Substitutions in a nanobody against a Bradyrhizobium HEAT repeat protein

The starting design is a nanobody (VHH) of 122 residues: QVQLVESGGGSVQAGGSLRLSCAASGSTISGYVMGWYRQAPGKQRELVAAIYSDGLTLYADFVKGRFTISRDNAKNTVYLQMNSLKPEDTAVYYCKAEKEGYSPDDDDYDYWGQGTQVTVSS

Its target is a HEAT repeat domain-containing protein from Bradyrhizobium: MGKLNDADERVRCSALHTLACDRCKEGACKPEEGEVLPKAIRLLARDPDAHVRAMAIEVVGQFVHTNALAAAAVSAAQQDDENSTVRKKAGWYVPGGPIYRRTKPRLGTIGAEQSR

The predicted pose of the binder on its target:
């Protein structure tokens, strides 16, 4: 909620980036899944810097409704990441989390429940 | 052109163990995310576990430490060790190979096996 008013410009940029992706219906702004998602998952799982892992959640989280590896990676971060802020942020993107619920595809959307 | 053949399925009592194997041919599995998925009757296919070429593993929440995925690149084979099996684990288990990076021009970025039945009786 207050992320747009955060004092840290990187947090504000991340919030704006998330909102901007909601505008891109054709997928033009969305990262290419095949090229970007595997890299983002590795950063989330292995990068030593908690800020990098937190940023990786933003990318991986774009795919949690449609890609089973993305969903598993975010869930693992919520459960196992050594940094409590990363665990909390990952929790926004797992089922039951506020961002997960807000971005859930509407009834009848193809692929909402089915992994590829 | 990767072909995947699962084996090791069968029937077992609750609490028992099974080891599934997925032998790949046509290409090496280096460069692929190898995964196990399962589908019970009337349910959606769901991820069980995945392993990247560098050893990174991911598990579904329901695994809860009971299953272990591993890969043997020399044998071009991926394994799923399944311990403490429950009736809820009854499903057809599928092996999947997915390229660890692909462009929009790639038409053949993932491959599936035929599946192997696992049945856990109470």
């Amino acid at each position: 909620m207050g992320k747009l008013n955060d004092a840290d410009e990187r947090v504000r940029c991340s919030a704006l980036h998330t909102l901007a992706c909601d505008r891109c219906k054709e997928g033009a702004c969305k990262p290419e899944e095949g090229e970007v998602l595997p890299k983002a998952i590795r950063l989330l799982a292995r990068d030593p810097d908690a800020h990098v892992r937190a940023m990786a959640i933003e990318v991986v989280g774009q795919f949690v409704h449609t890609n089973a590896l993305a969903a598993a990676a975010v869930s693992a971060a919520q459960q196992d990441d050594e940094n409590s802020t990363v665990r909390k942020k990952a929790g926004w993107y797992v089922p039951g989390g506020p961002i997960y619920r807000r971005t859930k595809p509407r009834l009848g959307t193809i692929g909402a429940e089915q992994s590829r | 052109q990767v072909q995947l053949v699962e084996s090791g399925g069968g029937s077992v009592q609750a609490g028992g163990s099974l080891r599934l194997s997925c032998a790949a041919s046509g290409s090496t599995i280096s460069g692929y995310v190898m995964g196990w998925y399962r589908q019970a009757p009337g349910k959606q296919r769901e991820l069980v576990a995945a392993i990247y070429s560098d050893g990174l593993t991911l598990y579904a929440d329901f695994v809860k430490g009971r299953f272990t995925i591993s890969r043997d690149n020399a044998k071009n084979t991926v394994y799923l060790q399944m311990n403490s099996l429950k009736p809820e684990d009854t499903a057809v288990y599928y092996c999947k190979a997915e390229k660890e990076g692909y462009s929009p021009d790639d038409d053949d970025y993932d491959y599936w096996g035929q599946g192997t039945q696992v049945t856990v009786s109470s």

Both the structures and the effect of each sequence change are inferred by computation, not measured. Numbering runs sequentially along each chain and follows no antibody scheme.

The nanobody sits against a largely helical surface. Its Leu47, Tyr52 and Leu58 cover a hydrophobic patch formed by target Ile41, Ala68, Leu69 and Ala73, while Leu56 rests on target Arg42 and Ala45. Binder Asp54 forms salt bridges with target Arg42 and Arg46, and binder Glu100 also pairs with that Arg42. In CDR3, Tyr102 makes backbone hydrogen bonds with target Gly34 and Glu35, and Pro104 meets target Glu32. Framework Asp61 hydrogen-bonds to target Ser75 and Gln79.

The first mutant has isoleucine in place of Leu58, in CDR2, and is predicted to impair binding. The leucine lies against target Leu69 and Ala73, whereas the isoleucine meets target Ala72. Both are hydrophobic, so branching closer to the backbone probably fits this patch less well.

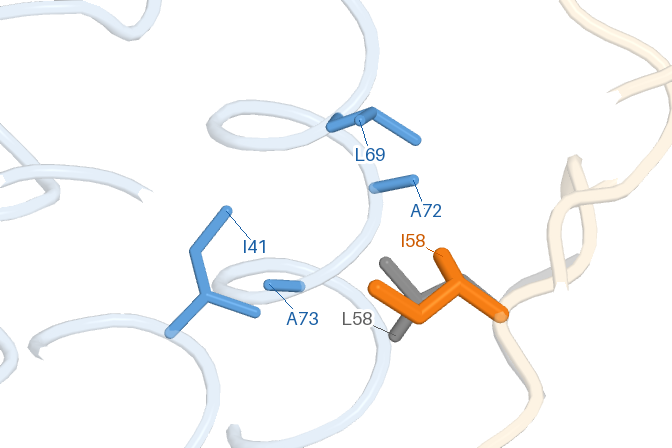
Isoleucine in place of Leu58 near target Ile41, Leu69, Ala72 and Ala73, with the old side chain gray, the new one orange and target residues blue. Dashes in these pictures mark polar contacts in a single prediction; the discussion ignores those that don't recur across predictions.

With asparagine in place of Gly31, in CDR1, predicted affinity rises. Neither residue keeps a contact with the target, so the effect seems indirect. Binder Tyr52 gains packing against target Pro38, binder Lys64 forms a salt bridge with target Asp80, and the backbone hydrogen bond to target Gly34 passes from binder Tyr102 to Gly101. This mutant becomes the running best.

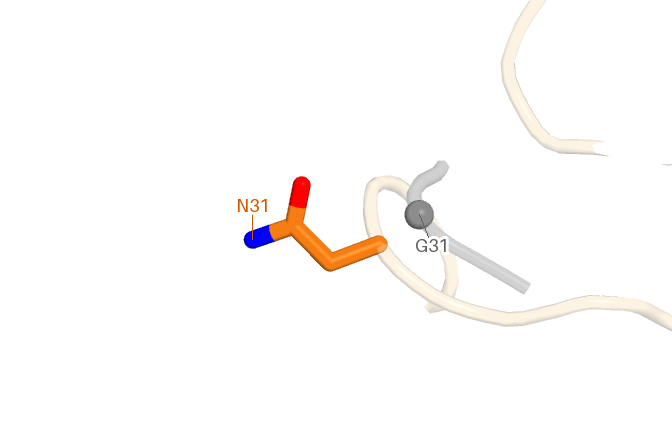
Asparagine in place of Gly31, with no target residue near enough to draw.

Isoleucine in place of Val33, tyrosine in place of Asp105 and glutamate in place of Asp107 are together predicted to impair binding. In CDR1, Ile33 settles against target Leu69, which the valine only grazes. The two CDR3 positions have no lasting target contact before or after, so the contacts do not explain the loss.

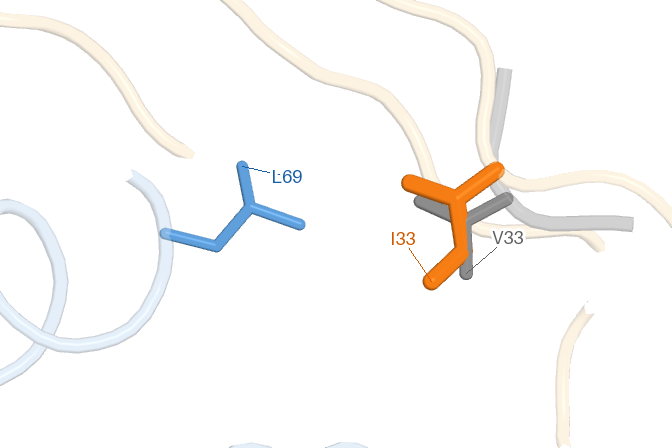
Isoleucine in place of Val33, beside target Leu69.

When tyrosine in place of Asp105 is tried alone, predicted affinity falls. Position 105 still does not engage the target, but binder Lys64 loses its salt bridge with target Asp80, which may contribute.

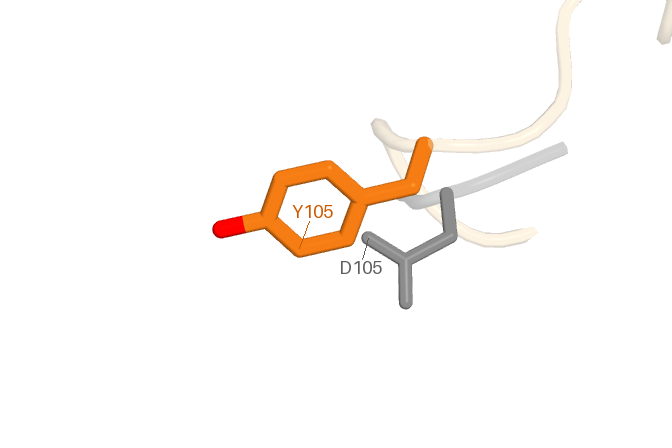
Tyrosine in place of Asp105, with no target residue near enough to draw.

The next mutant combines isoleucine in place of Val33, leucine in place of Tyr52 and tyrosine in place of Asp105, and is predicted to improve binding. Ile33 again meets target Leu69. In CDR2, Leu52 keeps the tyrosine's contacts with target Pro38 and Arg42 but gives up target Ile41, and Tyr105 remains unengaged. Binder Glu100 gains packing against target Pro38, while binder Asp54 loses a backbone hydrogen bond to target Arg46. Comparison with the earlier triple mutant hints that the smaller residue at 52 helps, but that mutant also carries Glu107, so the cause is not isolated. All three substitutions carry forward.

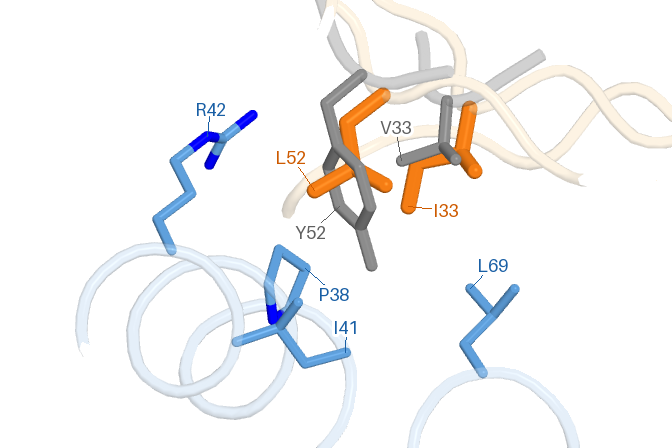
Leucine in place of Tyr52 and isoleucine in place of Val33, with target Pro38, Ile41, Arg42 and Leu69.

With lysine in place of Leu52, threonine in place of Tyr102 and phenylalanine in place of Tyr109, predicted affinity falls sharply. The nanobody can no longer be placed reliably. In the running best, Leu52 touches target Arg42, Tyr102 contacts target Gly34 and Arg116, and Tyr109 leans on that same Arg116. Repulsion between the lysine and target Arg42 is plausible, though the CDR3 changes may matter too.

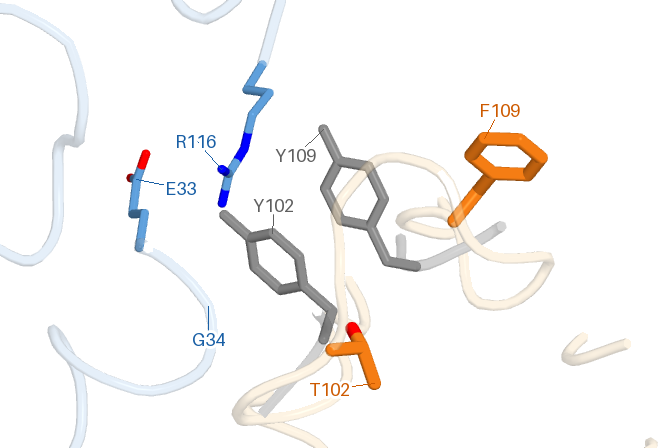
Threonine in place of Tyr102 and phenylalanine in place of Tyr109, laid onto the earlier pose near target Glu33, Gly34 and Arg116.

Tyrosine in place of Leu52, arginine in place of Leu58 and aspartate in place of Ser103 are predicted to impair binding greatly. No dependable arrangement emerges. Tyr52 is accommodated in earlier designs and Ser103 has no stable contact, so suspicion falls on Arg58, which would bring a charge to target Ile41, Leu69 and Ala73.

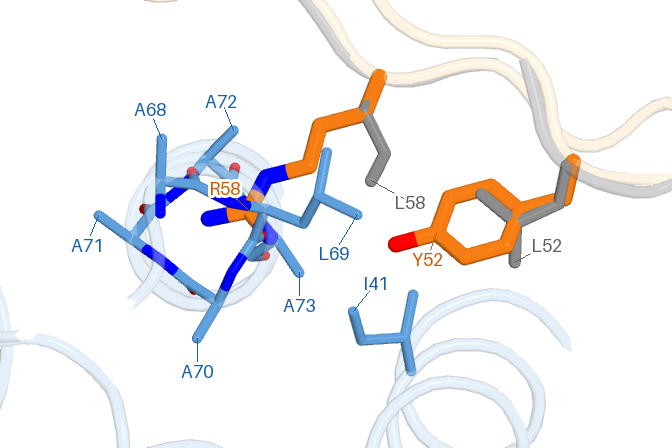
Arginine in place of Leu58 and tyrosine in place of Leu52, laid onto the earlier pose near target Ile41 and Ala68 through Ala73.

Pairing arginine in place of Leu58 with histidine in place of Tyr102 makes predicted affinity fall steeply. The placement is again uncertain. The shared arginine strengthens the inference that the hydrophobic patch disfavors charge, although Tyr102, with its hydrogen bond to target Arg116, is also replaced.

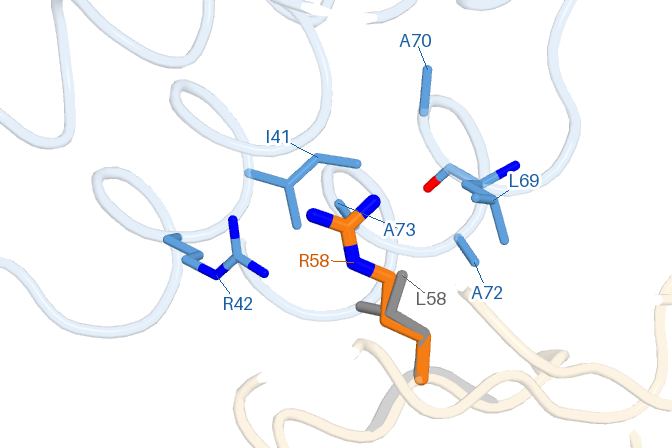
Arginine in place of Leu58, laid onto the earlier pose near target Ile41, Leu69 and Ala73.

A mutant with proline in place of Asp54, histidine in place of Glu98 and leucine in place of Tyr102 is predicted to impair binding severely. It yields no trustworthy complex. Proline cannot make the salt bridges to target Arg42 and Arg46, nor can leucine's side chain hydrogen-bond to target Arg116. Binder Glu98 only brushes target Leu69, but each substitution's share is unresolved.

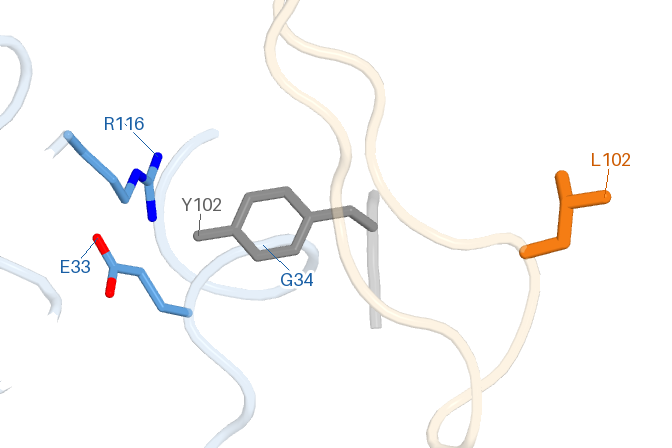
Leucine in place of Tyr102, laid onto the earlier pose near target Glu33, Gly34 and Arg116.

With glutamate in place of Asp107 and tyrosine in place of Asp110, both in CDR3, predicted affinity rises. Asp110 only just reaches target Arg116, and neither new residue holds a target contact. Nearby, however, binder Pro104 and Tyr105 now lie against target Glu33, with Tyr105 also hydrogen-bonding to it, while binder Tyr102 loses its packing against target Gly34. The pair may help the loop settle differently, and both join the running best.

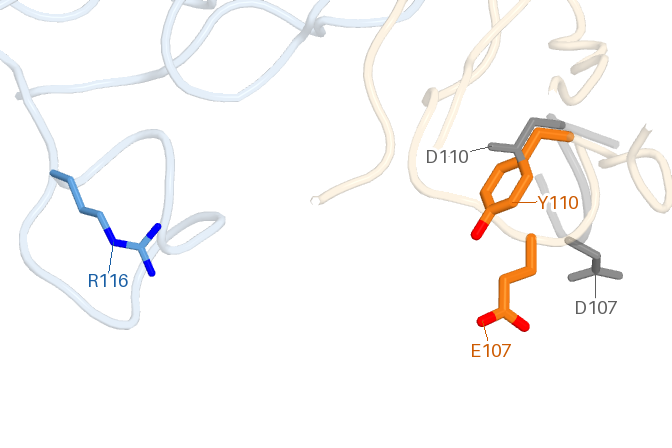
Tyrosine in place of Asp110 and glutamate in place of Asp107, with target Arg116.

Phenylalanine in place of Glu98 together with asparagine in place of Gly101 is predicted to impair binding greatly. Asn101 loses the glycine's backbone hydrogen bond to target Gly34, and binder Pro104 and Tyr105 let go of target Glu33. New contacts, including Phe98 against target Arg116 and a hydrogen bond from binder Lys96 to the backbone of target Ser115, apparently do not compensate.

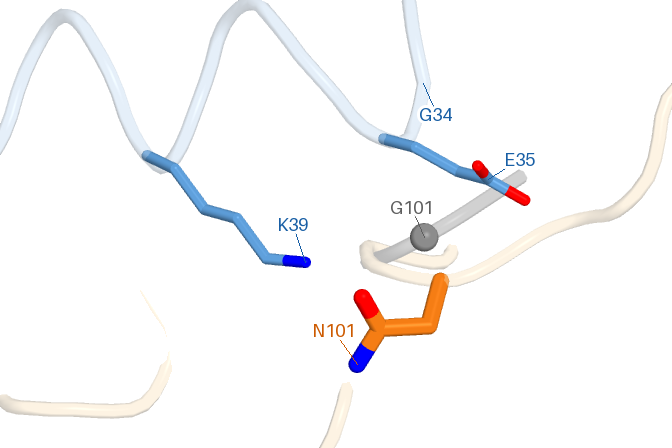
Asparagine in place of Gly101, with target Gly34, Glu35 and Lys39.

For valine in place of Ala50, tyrosine in place of Asp54 and valine in place of Ser103, predicted affinity falls a long way. The nanobody finds no reliable position. Ala50 and Ser103 make only glancing contacts in the running best, so removing the Asp54 salt bridges is the likeliest cause.

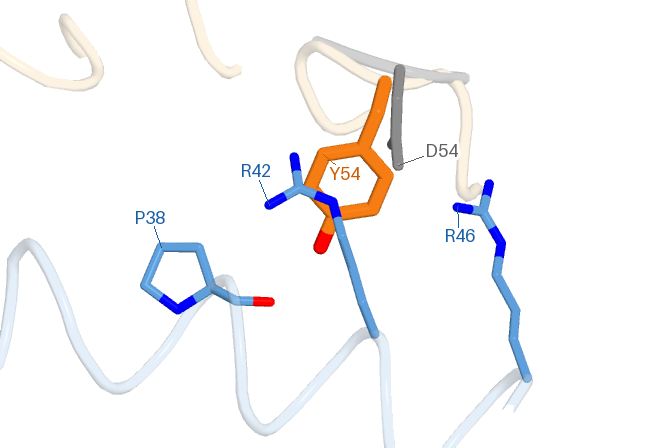
Tyrosine in place of Asp54, laid onto the earlier pose near target Pro38, Arg42 and Arg46.

In CDR2, lysine in place of Asp54, phenylalanine in place of Leu58 and asparagine in place of Tyr59 are predicted to impair binding severely. The complex is too uncertain to show new contacts. Tyr59 only skims target Ala72, so charge reversal beside the target arginines or a bulky ring on the hydrophobic patch seems more likely responsible.

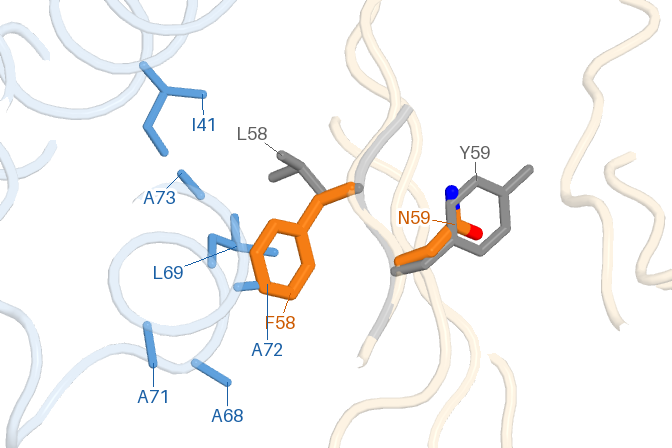
Phenylalanine in place of Leu58 and asparagine in place of Tyr59, laid onto the earlier pose near target Ile41, Leu69, Ala72 and Ala73.

With phenylalanine in place of Glu100 and histidine in place of Gly101, predicted affinity falls sharply. Phe100 still rests on target Pro38 but cannot form the salt bridge with target Arg42, and His101 lacks the backbone bond to target Gly34. The nanobody shifts and loses its contacts with target Glu33, although binder Asp54 regains its backbone bond to target Arg46.

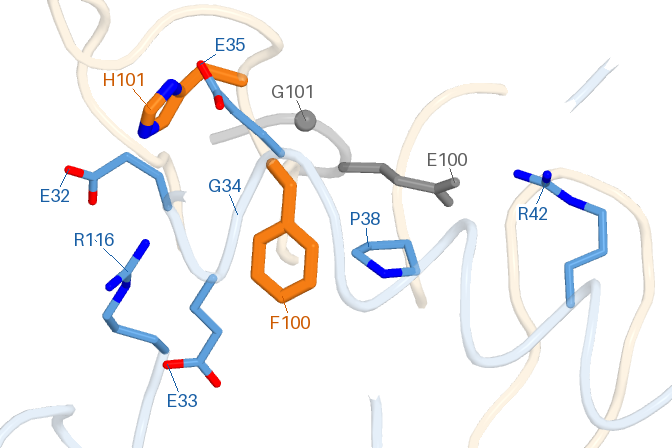
Phenylalanine in place of Glu100 and histidine in place of Gly101, with target Glu33, Gly34, Pro38 and Arg42.

On its own, lysine in place of Asp54 is predicted to impair binding greatly. No credible placement remains. A positive side chain replaces the carboxylate between target Arg42 and Arg46, probably turning attraction into repulsion.

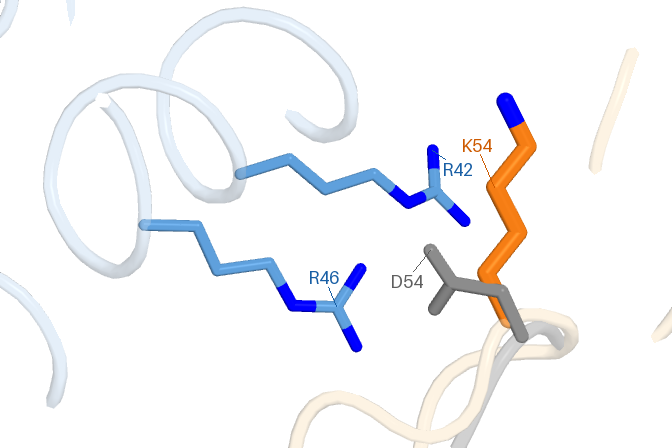
Lysine in place of Asp54, laid onto the earlier pose near target Arg42 and Arg46.

Aspartate in place of Gly101 makes predicted affinity fall. The backbone bond to target Gly34 gives way to a faint touch, and binder Pro104 and Tyr105 lose target Glu33. The target's acidic Glu33 and Glu35 may repel the aspartate, or the loop may have no room for a side chain.

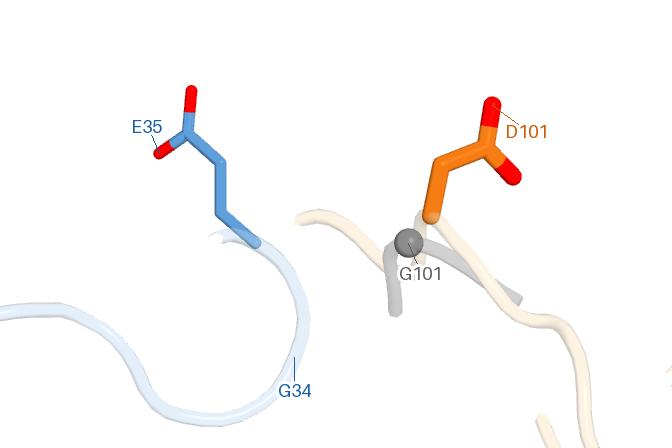
Aspartate in place of Gly101, with target Gly34 and Glu35.

Histidine in place of Gly101, tried alone, is predicted to impair binding. The nanobody shifts and the same contacts disappear, though binder Tyr102 returns to target Gly34. Such different side chains causing the same losses suggests that the loop needs glycine's small size or backbone freedom. The fall is smaller than when Phe100 accompanies His101, implying that Glu100 contributes too.

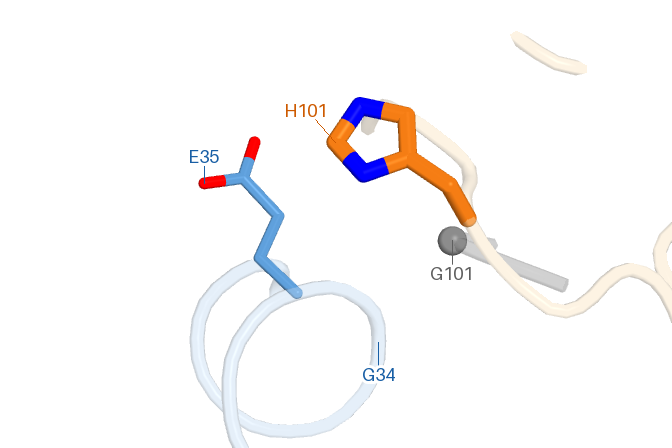
Histidine in place of Gly101, with target Gly34 and Glu35.

With valine in place of Asp54, serine in place of Gly101 and arginine in place of Tyr105, predicted affinity falls steeply. Val54 touches target Arg42 and makes a backbone hydrogen bond to target Arg46, but the salt bridges are gone. Ser101 scarcely reaches target Gly34, and Arg105 keeps none of the tyrosine's contacts with target Glu33 and Thr66. The nanobody shifts, and its Leu52, Ser53 and Leu56 lose their hold on target Arg42. Any of the three substitutions could contribute.

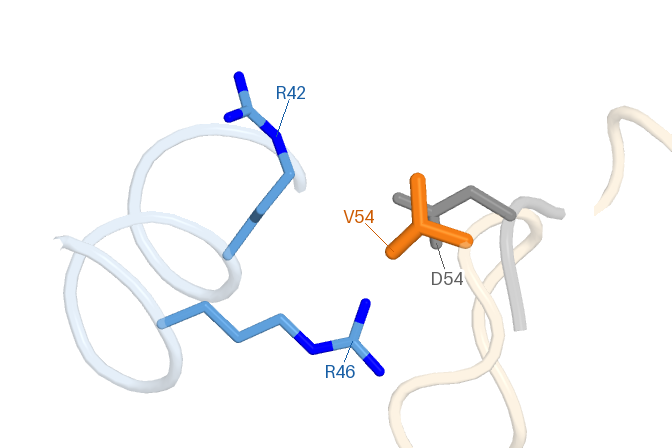
Valine in place of Asp54, with target Arg42 and Arg46.

The best design overall carries Asn31, Ile33, Leu52, Tyr105, Glu107 and Tyr110, has a confidently modelled interface, and is predicted to bind far better than the start: QVQLVESGGGSVQAGGSLRLSCAASGSTISNYIMGWYRQAPGKQRELVAAILSDGLTLYADFVKGRFTISRDNAKNTVYLQMNSLKPEDTAVYYCKAEKEGYSPYDEDYYYWGQGTQVTVSS

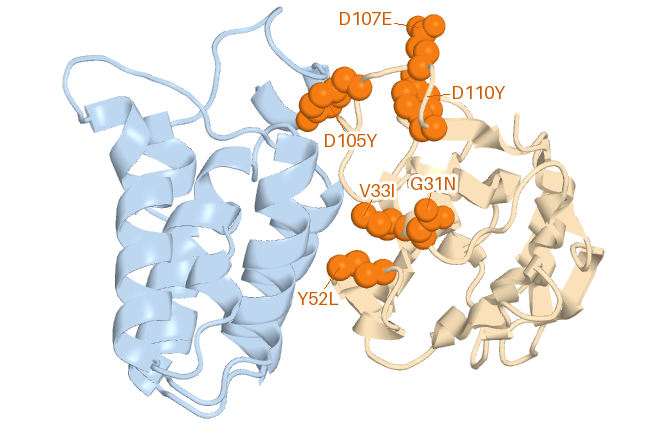
The final complex, with the target pale blue, the binder pale orange and side chains that differ from the start as orange spheres.

Against this target, the predictions favor acidic side chains at binder positions 54 and 100, facing target Arg42 and, for Asp54, also Arg46. Binder Leu52 and Leu56 pack around that Arg42, and Ser53 hydrogen-bonds to it. They favor aliphatic cover for the patch around target Leu69, supplied by binder Ile33, Leu47 and Leu58, with leucine preferred even to isoleucine at 58. Binder Asp61, never varied, adds hydrogen bonds to target Ser75 and Gln79.

In CDR3, the favored arrangement has glycine at 101 bonding to the backbone of target Gly34, with Pro104 and Tyr105 against target Glu33. That tyrosine engages only after positions 107 and 110 change, so residues outside the interface deserve attention too. The predictions argue against removing or reversing the charge at 54, putting charge or bulk at 58, and adding a side chain at 101.